# Designing a minibinder against a matrin-type domain

The target is the matrin-type domain-containing protein from Aegilops tauschii subsp. strangulata.

Target sequence: SCQEFKCEICGNHSYWGRRAYERHFKEWRHQHGMRCLGIPNTKNFNEITSIKEATALWERIQAKQGQNKWRPDLEEEYEDKDGNIYNKKTYTDLQRQGLI

Starting binder: MRLSRSERRRLLRILERRARRLGMPAARRYFSRARRENAPLLSARSLARLARSLADNYGFDSPEEAFEAYADDASDEDRRFFFSVMRADRRARQ

This is the structural model for those sequences.
């Protein structure tokens, strides 16, 4: 028989069967509910149908993101007019020398 | 892939908006500063990598998925532009 899954985030909409339930986390109704809560609908929120649980998880994620060591400086590449690629130090040195 | 200076600046504006919507104030500040000071200098590959890093940090499968999660403040033109950049990035990496 088909198991019923309700989702509070979807306004207590019912999903019938495991496959329909698993799919709905990426479908428009669930995305809309998450947007109304101000929460990005990422994989972190799969299998969460409670507003309280989603909100609590989002608060924990935001707290960790404030402490995360996102290092964009490690990803920086600089490009001259000819399309040549340099790190920041080399680009700065060449520019000071008038070579680029 | 190549992007003009104006296209790089536009991409950084888009990334700044995504960082704001995702609640990443450090990333928002980084992209804001980069757009003002370094946009013509950062490579298209570097910008695409940063877009992927932002999406990965929040658990999205792709930068496009992250964009769509909060796309209600984005123009159709910005959407098409961003998606074309990410498509070009994937082709360049293969």
């Amino acid at each position: 028989s088909c198991q019923e899954f309700k989702c509070e985030i979807c306004g207590n909409h019912s999903y019938w069967g495991r496959r329909a339930y698993e799919r709905h986390f990426k479908e428009w109704r669930h995305q809309h509910g998450m947007r109304c809560l101000g929460i990005p609908n990422t994989k972190n929120f799969n299998e969460i149908t409670s507003i309280k649980e989603a909100t609590a998880l989002w608060e924990r994620i935001q707290a960790k993101q404030g402490q995360n060591k996102w290092r964009p400086d490690l990803e920086e590449e600089y490009e001259d007019k000819d399309g040549n690629i340099y790190n920041k130090k080399t680009y700065t040195d060449l520019q000071r020398q008038g070579l680029i | 892939m190549r992007l003009s200076r104006s296209e790089r600046r536009r991409l950084l504006r888009i990334l700044e908006r995504r960082a704001r919507r995702l609640g990443m104030p450090a990333a928002r500040r980084y992209f804001s500063r980069a757009r003002r000071e370094n946009a013509p200098l950062l490579s298209a590959r570097s910008l695409a990598r940063l877009a992927r890093s932002l999406a990965d940090n929040y658990g999205f499968d792709s930068p496009e998925e992250a964009f769509e999660a909060y796309a209600d403040d984005a123009s159709d033109e910005d959407r098409r532009f961003f998606f074309s950049v990410m498509r070009a990035d994937r082709r360049a990496r293969q």

All structures and effects on binding described here are computed predictions, not laboratory measurements.

## Step 1: Tyr70Phe

Tyr70Phe in the binder leaves predicted affinity about the same. This loop tyrosine hydrogen-bonds to the backbone of target Gly38 and Ile39 and rests against Gly38 and Pro40. Phenylalanine loses the bonds but extends its packing to target Arg35 and Ile39, which may compensate. The starting sequence remains the working design.

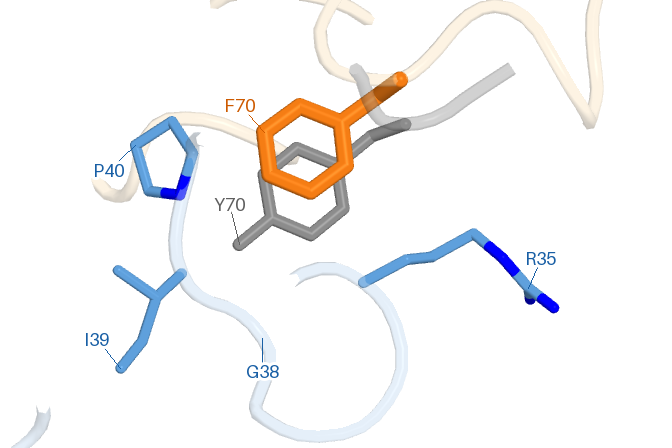
Tyr70Phe beside target Arg35, Gly38, Ile39 and Pro40, with the old side chain gray, the new one orange and target residues blue. The close-ups each come from a single predicted structure, whose polar contacts are dashed; the text goes by what most predictions agree on, which may be fewer bonds.

## Step 2: Ser46Leu

Ser46Leu, in helix 3, is expected neither to help nor to hurt, and is not kept. Serine hydrogen-bonds to the backbone of target Glu75 and Glu77, whereas leucine only leans on Glu76. Binder Leu50 also loses contact with target Glu75. The serine's hydrogen bonds appear dispensable.

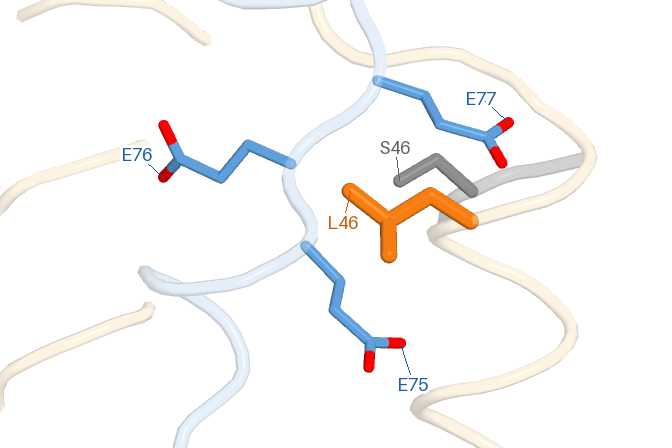
Ser46Leu with target Glu75, Glu76 and Glu77.

## Step 3: Ala27Leu/Leu42Ala

Ala27Leu/Leu42Ala is a poorer predicted binder and is dropped. In the working design, Ala27 of helix 2 touches target Trp70, and loop residue Leu42 lies against target Glu76 and Tyr78. The mutant cannot be placed reliably on the target. Crowding at position 27 or lost packing at 42 could each be responsible.

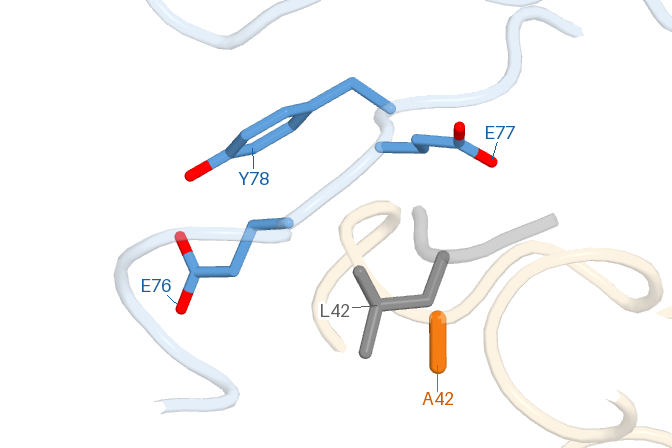
Leu42Ala with target Glu76, Glu77 and Tyr78.

## Step 4: Arg10Lys

Predicted binding is essentially unchanged by Arg10Lys. Neither side chain at this helix 1 position holds a contact with the target, and the positive charge is conserved. The working design keeps arginine.

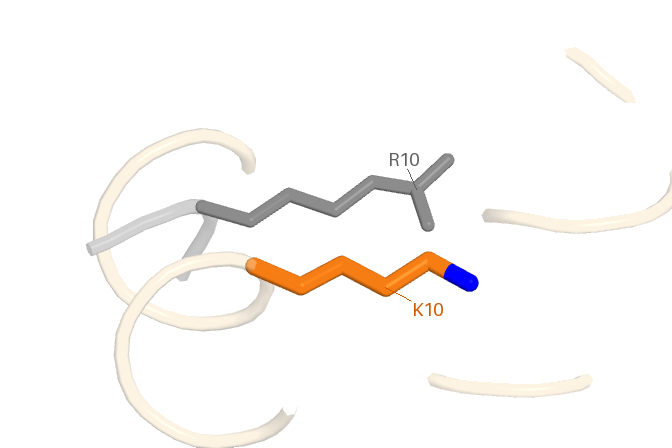
Arg10Lys, with no target residue near enough to draw.

## Step 5: Asp72Glu

Asp72Glu is predicted to bind about as well as the working design and is not adopted. The loop aspartate only grazes target Arg35, and glutamate finds no lasting partner. Elsewhere, binder Leu54 gains contact with target Trp70, while binder Tyr70 loses its hydrogen bond to target Ile39.

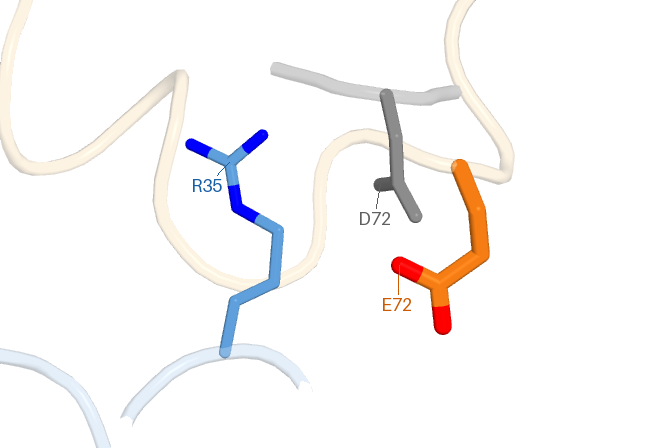
Asp72Glu with target Arg35.

## Step 6: Arg2Asn

Arg2Asn has little expected effect on affinity, so Arg2 stays. The mutation removes a salt bridge from the binder's N-terminal loop to target Glu79, and binder Tyr70 loses its hydrogen bond to target Gly38. Binder Arg8 also pairs with that glutamate, perhaps making Arg2 redundant.

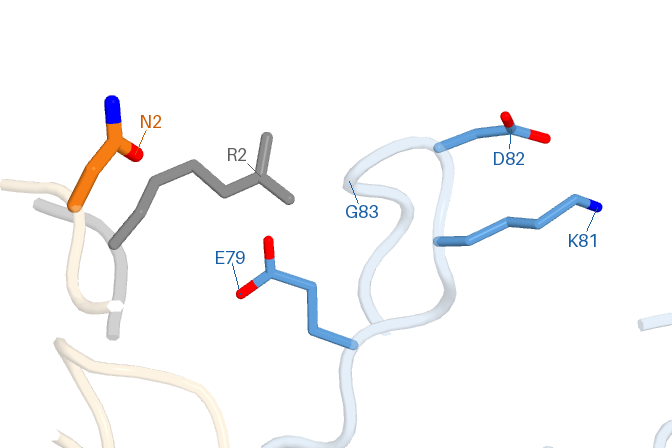
Arg2Asn with target Glu79, Lys81, Asp82 and Gly83.

## Step 7: Leu50Met/Phe60His

Leu50Met/Phe60His is a comparable predicted binder, and neither mutation is carried forward. In helix 3, methionine keeps leucine's contact with target Glu75 but trades Pro72 for Glu76. In the following loop, histidine retains phenylalanine's contact with target Thr42 but not Pro40. Neighbors adjust too: binder Ser53 gains a hydrogen bond to target Glu75 as binder Arg49 loses its salt bridge there. Gains and losses may roughly cancel.

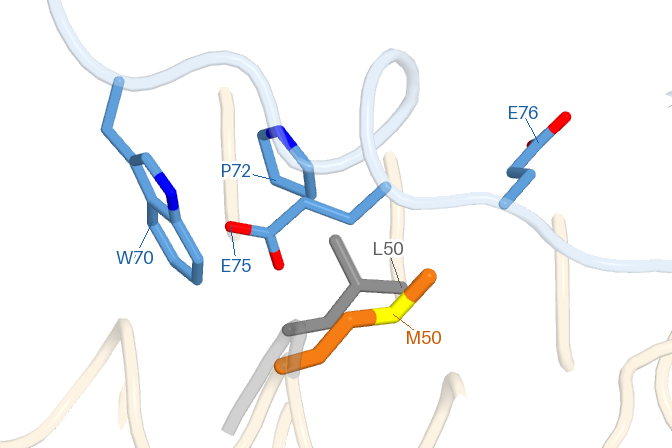
Leu50Met with target Trp70, Pro72, Glu75 and Glu76.

## Step 8: Leu42Pro/Asp61Leu

Leu42Pro/Asp61Leu is expected to reduce affinity and is discarded. Binder Leu42 normally contacts target Glu76 and Tyr78, and binder Asp61 forms a salt bridge with target Lys43. No dependable binding arrangement emerges for the mutant. Proline might distort the flanking binder residues, Leu41 and Ser43, whose backbones pair with target Glu79 and Glu77, and leucine cannot form a salt bridge. The two effects cannot be separated here.

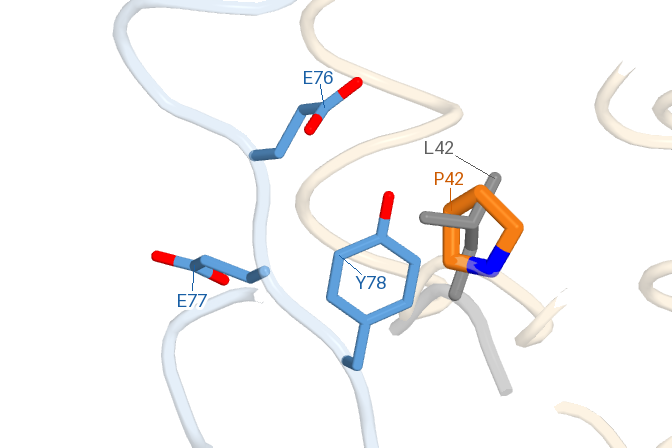
Leu42Pro with target Glu76, Glu77 and Tyr78.

## Step 9: Arg2Phe

With Arg2Phe, predicted affinity stays level and the working design stands. The salt bridge to target Glu79 disappears again, and the aromatic ring finds no stable contact. Since polar and hydrophobic replacements are both tolerated, position 2 probably contributes little.

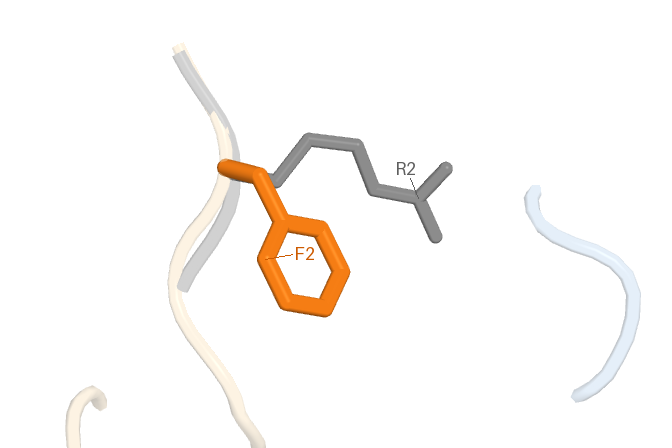
Arg2Phe, with the old binder overlaid on the new pose and no target residue near enough to draw.

## Step 10: Gly23Ser/Ala66Leu

Gly23Ser/Ala66Leu is predicted to bind more tightly and becomes the working design. Loop position 23 only brushes target Gln62 before and after, and position 66 in helix 4 has no persistent target contact.

The differences lie elsewhere. Binder Arg33 and Glu37 form salt bridges with target Glu76 and Lys88, respectively, and binder Leu54 meets target Trp70, while binder Leu50 leaves target Glu75. A subtle adjustment of the helices is plausible, but neither mutation can be credited alone.

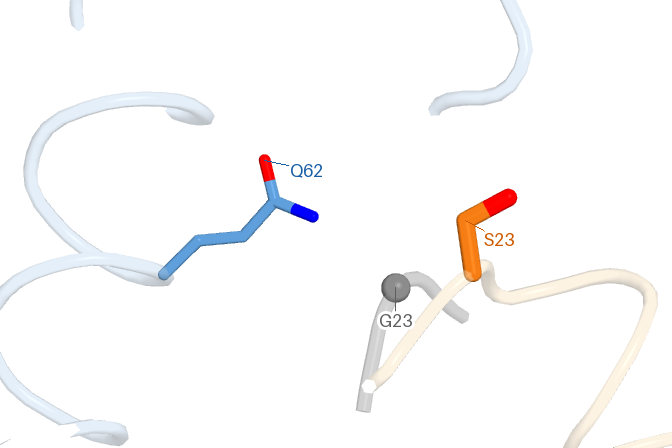
Gly23Ser with target Gln62.

## Step 11: Leu54Ala

Leu54Ala is expected to enhance affinity greatly and joins the working design. Both side chains at this helix 3 position touch target Trp70. With alanine, binder Asn38 and Asn57 gain packing against target Tyr78 and Gln65, respectively, and binder Tyr70 hydrogen-bonds to the backbone of target Arg35.

The smaller side chain may give the bulky tryptophan room, letting the surfaces settle together. The salt bridges gained in step 10 vanish, suggesting they are not essential.

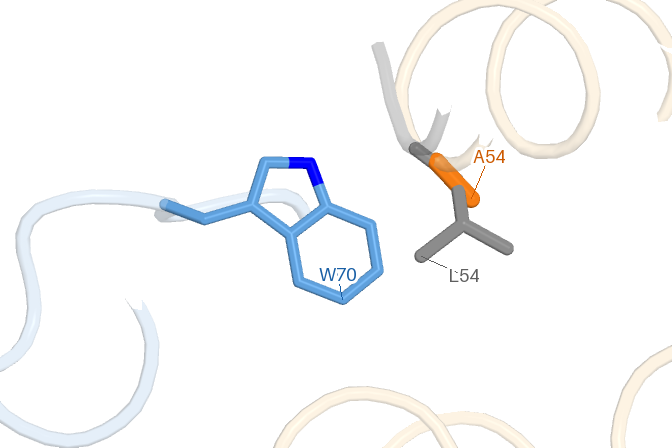
Leu54Ala with target Trp70.

## Step 12: Arg35Met

Arg35Met, in the binder's helix 2, is expected to hurt binding and is rejected. Neither residue steadily contacts the target. Binder Arg2 even regains its salt bridge with target Glu79, and binder Asp61 adds packing against target Lys43, so the contacts do not explain the decline.

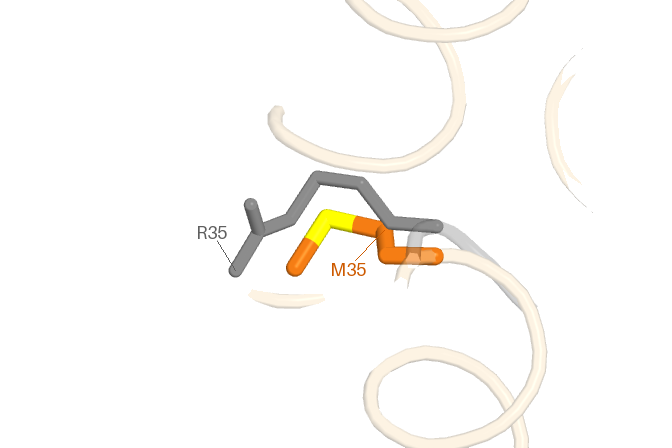
Binder Arg35Met, with no target residue near enough to draw.

## Step 13: Leu50Asp

Leu50Asp is a far poorer predicted binder, so leucine stays. Leu50 makes a hydrophobic contact with target Pro72, whereas the mutant has no trustworthy placement. A carboxylate here would probably be costly to shield from water and be repelled by target Glu75 and Glu76. That fits the tolerance of nonpolar methionine in step 7.

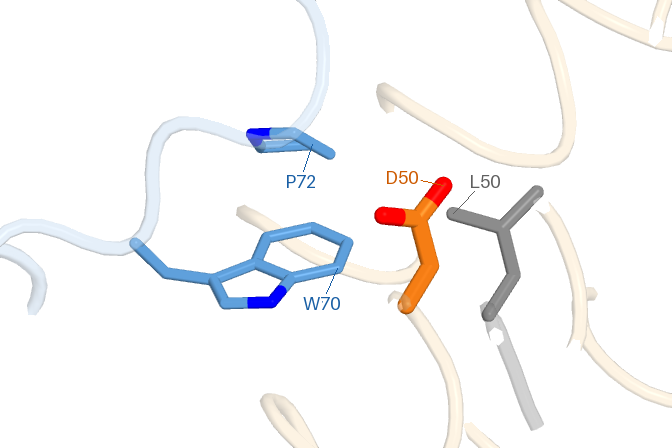
Leu50Asp with target Trp70 and Pro72.

## Step 14: Ser46Gly

Ser46Gly is expected to help and enters the working design. Serine lies against target Glu77 and hydrogen-bonds to its backbone, while glycine hardly reaches it. Binder Asn57 also loses packing against target Gln65. These losses do not explain the gain. Glycine might ease the local fit, but leucine is tolerated in step 2, so simple crowding is an incomplete explanation.

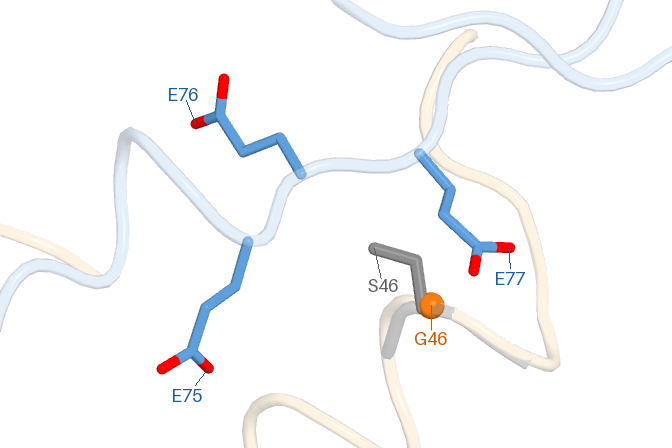
Ser46Gly with target Glu75, Glu76 and Glu77.

## Step 15: Leu22Ile

The Leu22Ile variant is predicted to bind more weakly and is set aside. Leucine in helix 1 sits against target Pro40, but isoleucine merely skims target Trp58. Binder Met24 loses its own contact with that tryptophan, and binder Tyr70 loses its hydrogen bond to target Arg35. The two side chains are the same size, so branching closer to the backbone probably spoils the fit.

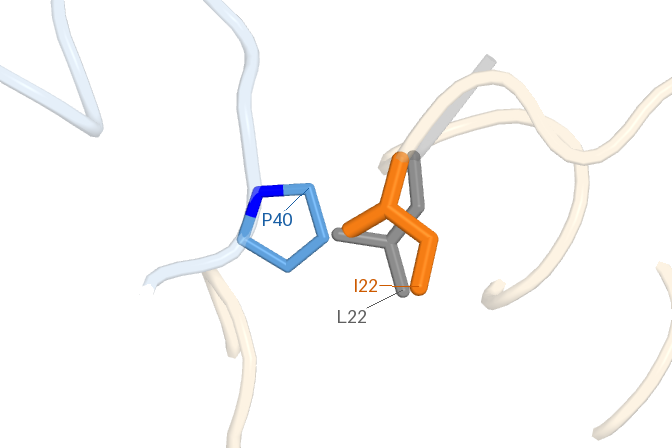
Leu22Ile with target Pro40.

## Step 16: Asp72Asn

Asp72Asn is expected to reduce affinity sharply and is not kept. In the current working design, Asp72 forms a salt bridge with target Arg35, whereas neutral asparagine holds no target contact. Binder Ser23 also loses a hydrogen bond to target Gln62, and binder Met24 and Tyr70 lose packing against target Trp58 and Ile39, respectively. Negative charge seems to matter, consistent with the tolerance of glutamate in the earlier design of step 5.

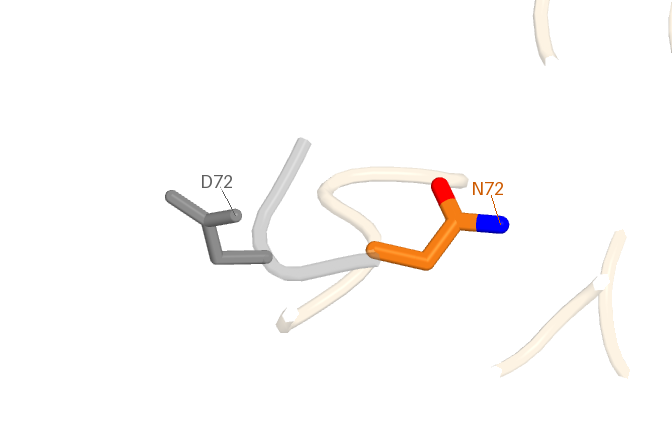
Asp72Asn, with the old binder overlaid on the new pose and no target residue near enough to draw.

## Step 17: Leu50Phe/Gly59Ala

Leu50Phe/Gly59Ala is predicted to bind far more weakly and is dropped. Position 50 switches from target Pro72 to Trp70, while loop position 59 stays at the fringe of target Thr42, Lys43 and Asn44. The binder shifts: its Arg49 gains a salt bridge with target Glu75 and its Arg21 escapes the like charge of target Arg35, but its Leu22 and Ser23 lose their contacts with target Pro40 and Gln62. Either the larger ring or a less flexible loop could cause the displacement.

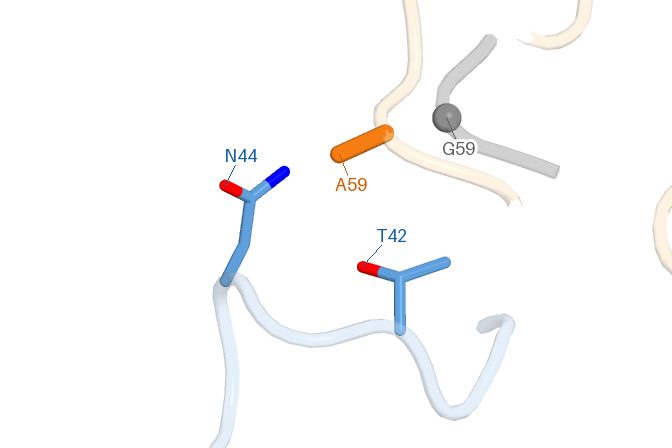
Gly59Ala with target Thr42 and Asn44.

## The resulting design

The best design carries Gly23Ser/Ser46Gly/Leu54Ala/Ala66Leu. It is a far better predicted binder than the start, and its interface is modelled with confidence.

Final sequence: MRLSRSERRRLLRILERRARRLSMPAARRYFSRARRENAPLLSARGLARLARSAADNYGFDSPEELFEAYADDASDEDRRFFFSVMRADRRARQ

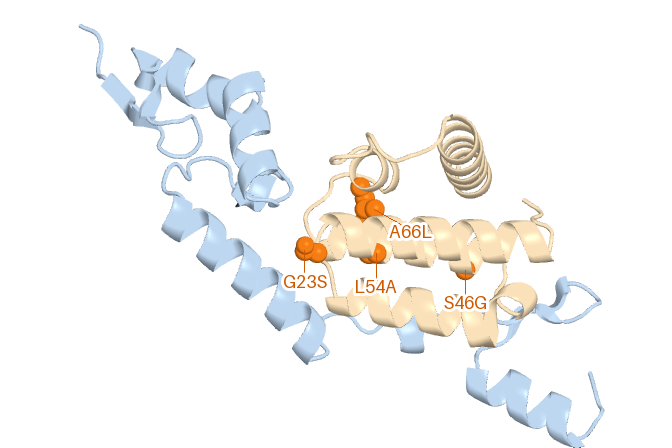
The final complex, with the target pale blue, the binder pale orange and side chains that differ from the start as orange spheres.

## What this target wants from a binder

The predictions favor a closely fitted nonpolar surface around target Trp70 and Pro72, built from small binder residues at 27 and 54, aromatic Tyr30 and Phe31, and aliphatic Leu50. Alanine at 54 gives the largest isolated gain. Near target Pro40, they favor binder Leu22, supported by aromatic rings at 60 and 70.

Along target Glu75 to Glu79, the favored binder pairs its backbone through Leu41 and Ser43, packs with Leu42, has glycine at 46, and supplies positive charge through Arg8, Arg45 and Arg49. Acidic binder residues at 72 and 61 complement target Arg35 and Lys43, with the clearer evidence at 72.

In the binder, the predictions disfavor aspartate at 50, isoleucine at 22, asparagine at 72 and methionine at 35. Replacing Leu42 or putting phenylalanine at 50 also looks risky, although that evidence comes only from paired mutations.